Mutating a nanobody against an antibiotic biosynthesis monooxygenase

The target is an antibiotic biosynthesis monooxygenase from Streptosporangiales, possibly one domain of it: MAATLMRIWRGWTRRSDADAYETYLLRTGLVGYTGVEGNRGVHMTRRDVGDNTEFCLVSLWDSWGAVRSFAGEDPALAVFYPEDDRFLVDRELVVSHYTIFDST

The starting nanobody, numbered sequentially along its chain: QVQLQESGGGLVQAGGSLRLSCAKSGRTLDVYMAGWFRQAPGKEREFVAAILWSTGIKNYADSVKGRFTILRDKGMNTAYLQMNSLEPEDTAVYYCAAVVRIPGGRGQKTFWGQGTQVTVSS

Structure prediction before any mutation:
């Protein structure tokens, strides 16, 4: 079915770590999203910002129930894995959610 | 599995300061993030501040940036919220949160304290 919610998270690495972090996200982070019932996909994106690389992960969800099975009872809190500490020089601990009222 | 006990709430005049404490006990080794939320009467619980337990990285709600500071003491298993320049709009029940990763799984679980009242009078 069509997604009704968009969840956005941002994190930053040094530019020298960006490629390694991208590989790490594809190998471990992606599984975290796709393994949850009601996840409708994730767009993993990046751009350079000064000496850092900003990662922006946009995930799509059927319901708040699906988001909560991923993120817990308070879905505003970000979900992290141990290796994130090795890569991220900064990160959002609280994530944004948007209701999708139309898509094409 | 994780028990949380808040303290430090009370009545304070506008412009004043309070410091909230949240002591964690039980299986605290699994906690990777702590936070503070608040709920005013008739409103939804809203995020105030969070801290990553291992690194100390912090985030704040826009409404409290520059006035509130989240801190943690790993040795005491305690998170703090230093609240300065308090306003009547900060009046709420404040809840401590502790977030654990579910072993072997992809999810996480949040544990909550019972809450502590903060009242800011004008």
């Amino acid at each position: 079915m069509a997604a009704t919610l968009m969840r956005i998270w941002r994190g930053w690495t040094r530019r020298s770590d960006a490629d390694a972090y991208e590989t790490y996200l594809l190998r471990t982070g992606l599984v975290g999203y796709t393994g949850v019932e009601g996840n409708r996909g994730v767009h993993m994106t990046r751009r350079d910002v000064g000496d850092n690389t900003e990662f922006c992960l946009v995930s799509l969800w059927d319901s708040w129930g699906a988001v909560r099975s991923f993120a817990g009872e308070d879905p505003a809190l970000a979900v992290f894995y141990p290796e994130d500490d090795r890569f991220l020089v900064d990160r959002e601990l609280v994530v944004s959610h948007y209701t999708i009222f139309d898509s094409t | 599995q994780v028990q949380l006990q808040e303290s430090g709430g009370g009545l304070v005049q506008a412009g004043g300061s309070l410091r909230l404490s949240c002591a964690k006990s039980g299986r605290t080794l699994d906690v990777y993030m702590a936070g503070w939320f608040r709920q005013a009467p008739g409103k939804e619980r809203e995020f105030v501040a969070a801290i990553l337990w291992s690194t100390g990285i912090k985030n704040y709600a826009d409404s409290v940036k520059g006035r509130f500071t989240i801190l943690r003491d790993k040795g005491m298993n305690t998170a703090y919220l230093q609240m300065n320049s308090l306003e009547p709009e900060d009046t709420a029940v404040y809840y401590c949160a502790a977030v654990v990763r579910i072993p072997g799984g992809r999810g996480q679980k949040t544990f909550w304290g019972q809450g502590t009242q903060v009242t800011v009078s004008s």

Every structure and outcome here comes from prediction, and nothing has been measured.

The first step makes three mutations in the nanobody: Ala50Phe and Thr55Asn in CDR2, and Gln108Leu in CDR3. Ala50 rests against the target's Leu93, Thr55 grazes its Asp85, and Gln108 lies against its Ala71 and Val79, hydrogen bonding to the Ala71 backbone. The variant underperforms the starting design in silico and has no reliable placement on the target. Leucine cannot make the glutamine's side-chain hydrogen bond, and phenylalanine may be too large for position 50, but the effects cannot be separated.

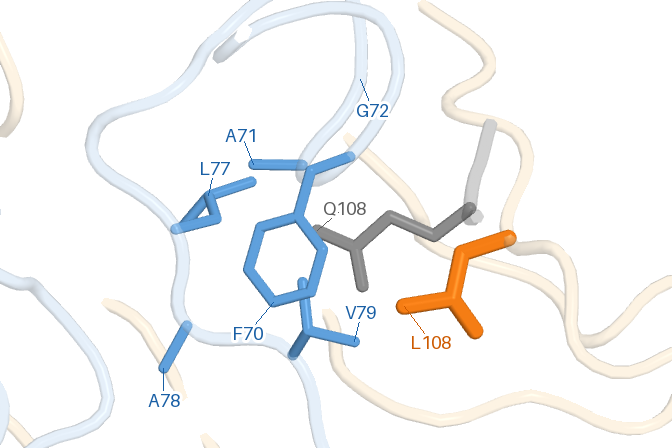
Gln108Leu, laid onto the earlier pose near the target's Ala71, Leu77 and Val79, with the old side chain gray, the new one orange and target residues blue. In every panel, a dashed line is a polar contact in that particular model; the description keeps to bonds found in a majority of the models.

The second step combines Ala50Phe with Ser54His and Asn59Lys, all in CDR2. Besides the contact of Ala50 with the target's Leu93, this involves a hydrogen bond from Ser54 to the target's Asp85, and Asn59, which touches the target's Glu92 and Leu93 and bonds to the Leu93 backbone. The result is inferior by the score, again without a trustworthy pose. Phe50 is common to both variants so far, though replacing two small hydrogen-bonding residues could be just as costly.

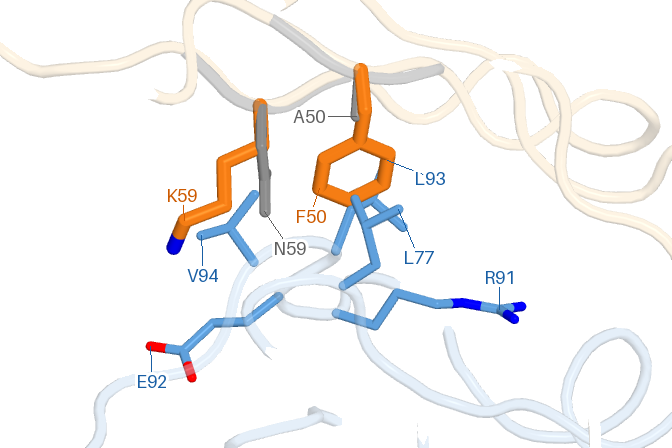
Asn59Lys and Ala50Phe, laid onto the earlier pose beside the target's Glu92, Leu93 and Val94.

Next comes Arg106Ser, in CDR3, where the arginine only brushes the target's Val31, Gly32, Phe70 and Tyr81. The variant is level with the starting design in silico and is not kept. The serine settles against Tyr81, while the salt bridge from the nanobody's Arg45 to the target's Asp74 disappears. The long, charged side chain at 106 seems to contribute little here.

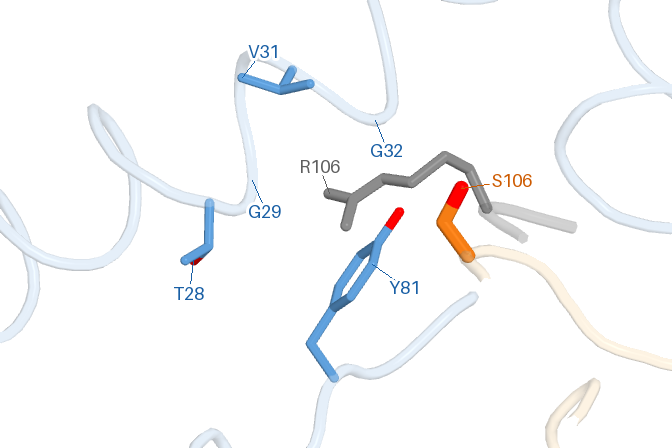
Arg106Ser with the target's Val31, Gly32 and Tyr81.

Ile57Val trims one carbon from a CDR2 residue that leans on the target's Arg91. By the score it makes no real difference, and the starting design stays. Valine keeps isoleucine's branch at the beta carbon, which may be why it is tolerated, although its pose is too uncertain to read contacts from.

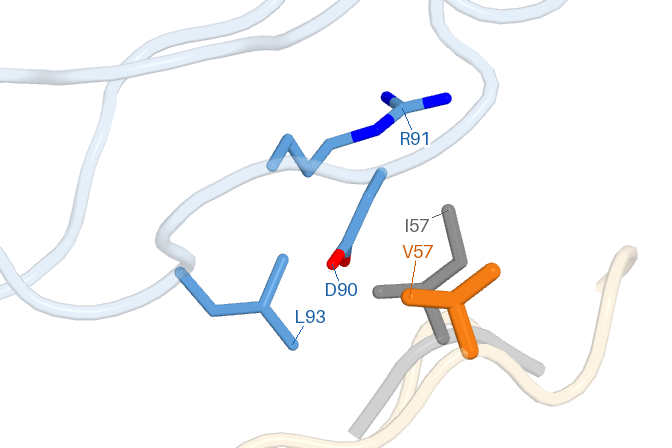
Ile57Val beside the target's Asp90, Arg91 and Leu93.

The fifth step brings together Tyr32Phe in CDR1 with Lys58Leu and Asn59Gln in CDR2. Tyr32 lies against the target's Phe80, Lys58 just reaches its Leu93, and Asn59 has its bond to the Leu93 backbone. This variant outperforms the start by a wide margin in silico and becomes the best design so far, with all three mutations carried forward.

Phe32 and Leu58 touch much what their predecessors did, but Gln59 now hydrogen bonds to the target backbone at both Leu93 and Val94. Elsewhere, the nanobody's Gln108 trades its bond to the target's Ala71 backbone for one to the Phe80 backbone, its Thr110 gains a bond to the target's Asp74, and its Met33 leaves the target's Leu77. The longer reach of glutamine toward exposed backbone is an attractive explanation, but no variant tests Asn59Gln alone.

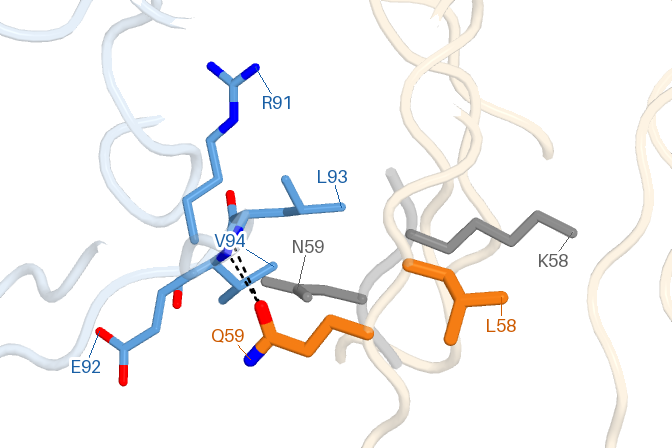
Asn59Gln and Lys58Leu alongside the target's Glu92, Leu93 and Val94.

On this new background, the next step tries Phe32Val, Ile51Phe and Gln59Phe. Phe32 contacts the target's Phe80, Ile51 in CDR2 skims its Leu93, and Gln59 holds the backbone of Leu93 and Val94. Together they are expected to hurt badly, and the model finds no convincing complex. A phenyl ring cannot replace the amide's hydrogen bonds, and valine gives up the pairing of two aromatic residues, so there is more than one plausible cause.

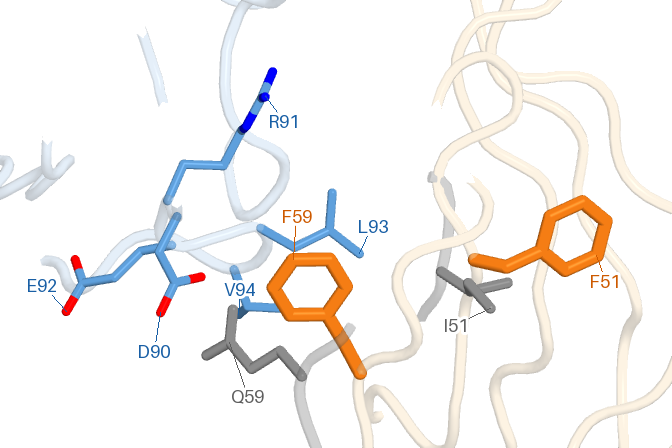
Gln59Phe and Ile51Phe near the target's Arg91, Leu93 and Val94.

Leu52Glu puts an acid in CDR2, where the leucine touches the target's Arg91 and Leu93. It is superior by the score to the best design so far and takes its place. The glutamate keeps the Leu93 contact, the nanobody's Ile57 picks up Arg91, and its Val99 gains the target's Phe80, while its Arg106 loses the target's Tyr81. A negative charge near Arg91 is probably favorable, although this model shows no salt bridge between them.

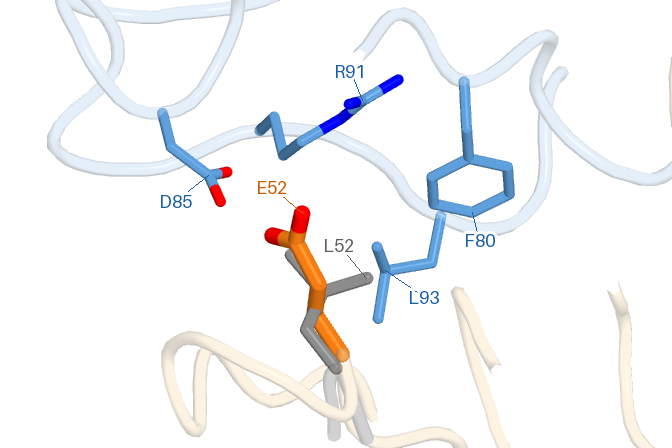
Leu52Glu among the target's Phe80, Asp85, Arg91 and Leu93.

The eighth step is Ile57Lys. By now the isoleucine lies along a target strand, touching Val89, Asp90 and Arg91. The variant underperforms heavily in silico. The lysine does form a salt bridge with Asp90, but the pose shifts. The nanobody's Met33 and Val99 both come off the target's Phe80, and its Ser54 loses the bond to the target's Asp85. Its Arg101 pairs with Asp85 instead, which brings it close to the like charge of the target's Arg91, and its Gln59 gains contact with the target's Val94. The new ion pairs apparently do not repay the lost packing.

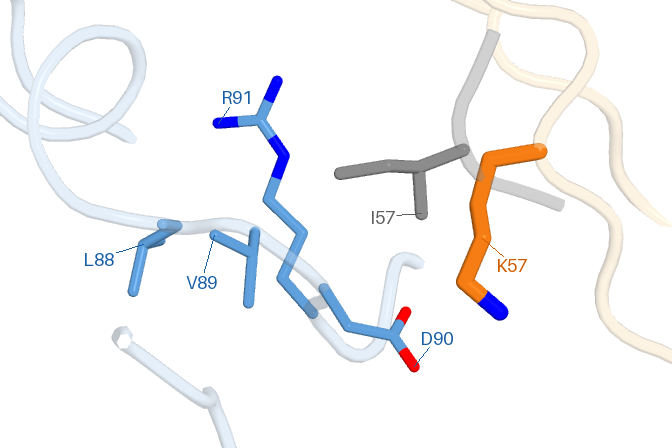
Ile57Lys beside the target's Val89, Asp90 and Arg91.

Val99Arg changes a CDR3 residue that sits against the target's Leu77 and Phe80. This is far inferior by the score, and no dependable pose emerges. The likely trouble is that a long, charged side chain has neither room nor a partner between two hydrophobic residues.

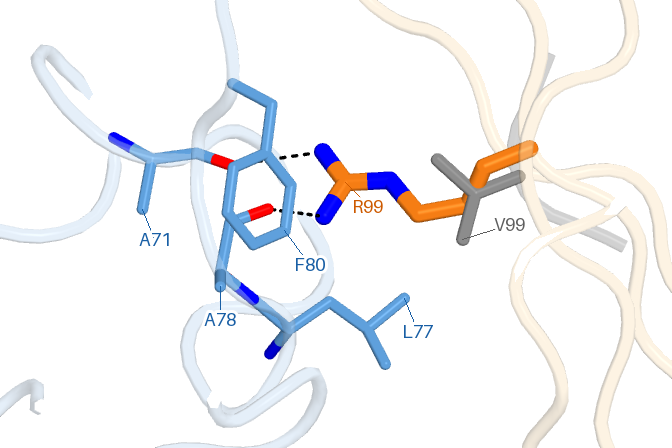
Val99Arg with the target's Leu77, Ala78 and Phe80.

The tenth step introduces Phe32Pro, Glu52Gly and Gln59Thr, replacing the residues that meet the target at Phe80, at Leu93, and along the backbone of Leu93 and Val94, respectively. The combination is expected to hurt a great deal, and its placement is unresolved. All three side chains get shorter, and proline and glycine may also disturb the loops, so no single mutation can be blamed.

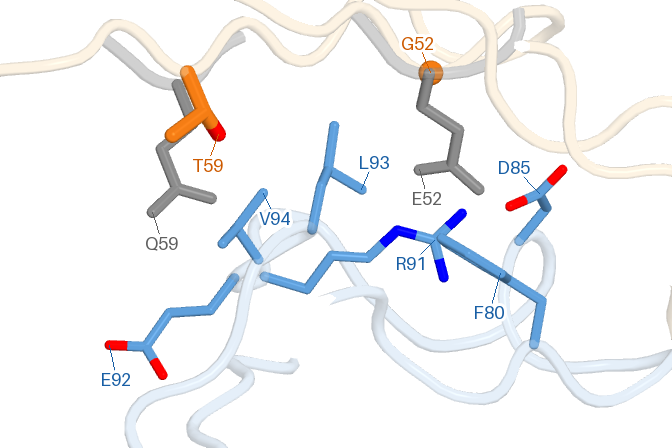
Gln59Thr and Glu52Gly near the target's Arg91, Leu93 and Val94.

Ile57Leu swaps the isoleucine on the target's Val89, Asp90 and Arg91 for its isomer. It falls far short of the best design so far in silico. Leucine retains only Asp90, and the wider changes resemble those with lysine: the nanobody's Met33 and Val99 release the target's Phe80, and Arg101 replaces Ser54 as the partner of the target's Asp85. Hydrophobicity alone is evidently not enough. Since valine was tolerated, albeit on an earlier background, a beta-branched shape may be what this position needs.

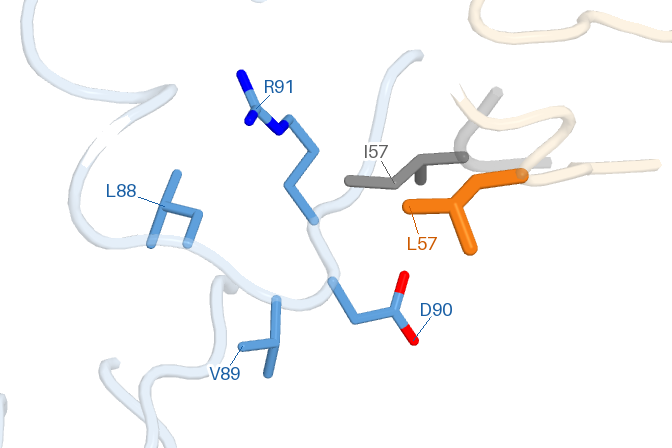
Ile57Leu next to the target's Val89, Asp90 and Arg91.

Ala50Val adds two methyl groups where the alanine meets the target's Leu93. By the score, the variant is greatly inferior. The valine reaches both Leu93 and Val94, and the nanobody's Gln59 also gains contact with Val94, yet Met33 and Val99 again lose the target's Phe80 and Ser54 loses its bond to the target's Asp85. The extra bulk probably props the nanobody away from these partners, which would also fit the two variants containing Phe50.

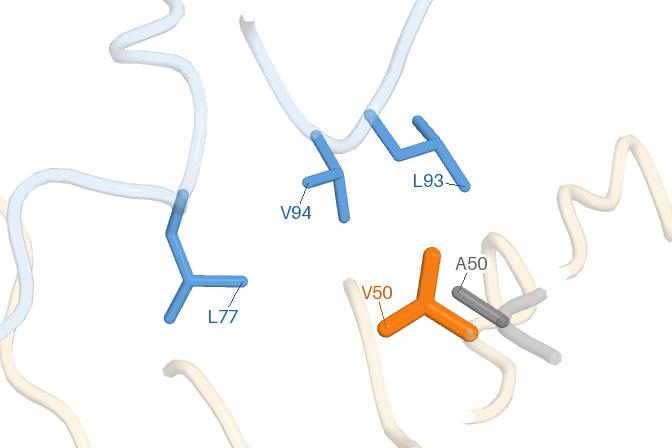
Ala50Val with the target's Leu77, Leu93 and Val94.

The thirteenth step makes Ala50Glu, Glu52Leu and Gln108Tyr. Ala50 and Glu52 both contact the target's Leu93, while Gln108 hydrogen bonds to the target backbone at Ala78 and Phe80. The variant underperforms severely in silico, with no credible docking. Each mutation is suspect: the first puts bulk and charge against a leucine, the second undoes an earlier gain, and the third removes the bonding amide.

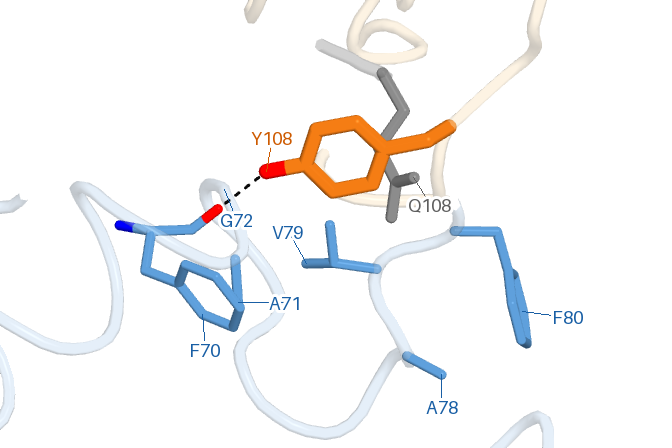
Gln108Tyr near the target's Ala78, Val79 and Phe80.

Phe32Tyr restores the original CDR1 residue, at a position where the phenylalanine lies against the target's Phe80. It is expected to help, and this becomes the best design so far. Tyrosine keeps the Phe80 contact, and the only other difference is that the nanobody's Met33 no longer touches the target's Leu93, so the contacts do not explain the gain. The result does suggest that the fifth step owed its benefit to position 58, position 59 or both.

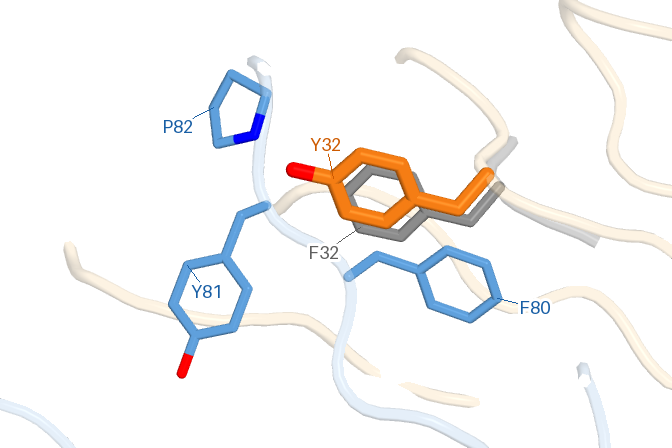
Phe32Tyr beside the target's Phe80, Tyr81 and Pro82.

Gln108Asn shortens by one methylene the side chain that bonds to the target backbone at Ala78 and Phe80. The variant is much inferior by the score and cannot be placed with confidence. Because the amide is preserved, reach is the likely issue: asparagine may simply stop short of that backbone.

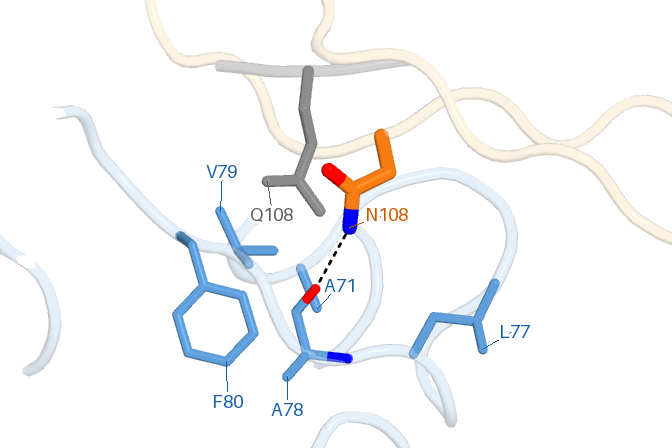
Gln108Asn with the target's Ala78, Val79 and Phe80.

The sixteenth step combines Arg106His, Gln108Asn and Thr110Phe in CDR3. Arg106 grazes the target's Val31, Gln108 has its bonds to the target backbone, and Thr110 nestles against the target's Asp74 and Leu77. This underperforms the best design so far by a long way in silico, and the pose is again uncertain. Gln108Asn was already very damaging alone, so little can be learned about the other two mutations.

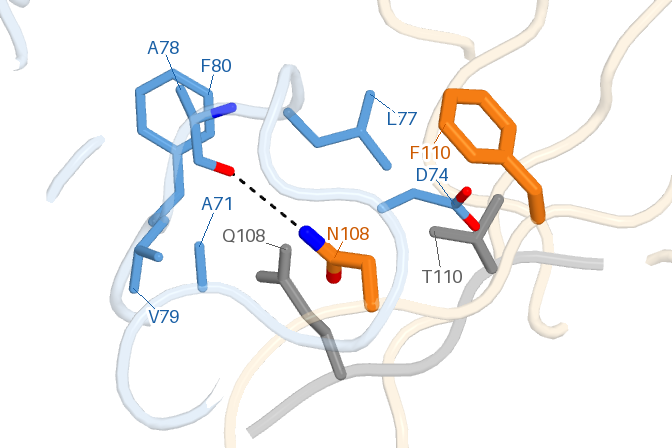
Gln108Asn and Thr110Phe near the target's Asp74, Leu77, Ala78 and Phe80.

The best design overall is the one from the fourteenth step, which differs from the start by Leu52Glu, Lys58Leu and Asn59Gln: QVQLQESGGGLVQAGGSLRLSCAKSGRTLDVYMAGWFRQAPGKEREFVAAIEWSTGILQYADSVKGRFTILRDKGMNTAYLQMNSLEPEDTAVYYCAAVVRIPGGRGQKTFWGQGTQVTVSS

It far outperforms the starting nanobody in silico, though its interface is predicted with only moderate confidence. In this model its Glu52 does form a salt bridge with the target's Arg91.

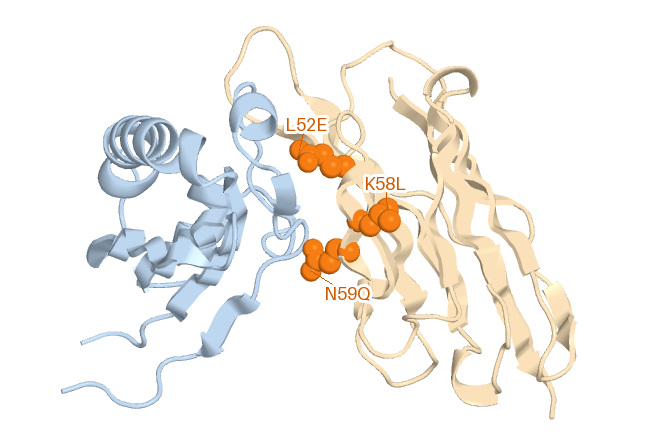
The whole final complex, with the target pale blue, the nanobody pale orange and the side chains that differ from the start as orange spheres.

The predictions favor a binder that holds two stretches of this target at once. On the first, from Asp74 to Pro82, the target's Phe80 is met by the nanobody's Tyr32, Met33 and Val99. Tyrosine is preferred to phenylalanine at 32, a compact hydrophobic residue suits 99, and position 108 needs the full length of glutamine to reach the target backbone. The nanobody's Phe37, Arg45, Thr110 and Trp112 cover the target's Leu77 and Asp74, though none was mutated alone.

On the second stretch, from Asp85 to Val94, the predictions favor a small alanine at nanobody position 50 against the target's Leu93, glutamate at 52 near its Arg91, and beta-branched isoleucine at 57 along its strand. Glutamine at 59, bonding to the target backbone, comes with leucine at 58, and the nanobody's Ser54 and Phe47 meet the target's Asp85 and Val94. They argue against bulk at 50, lysine or leucine at 57, arginine at 99 and a shorter amide at 108. A new local contact, even a salt bridge, is not expected to pay if it costs the hold on the target's Phe80 and the serine's bond to Asp85.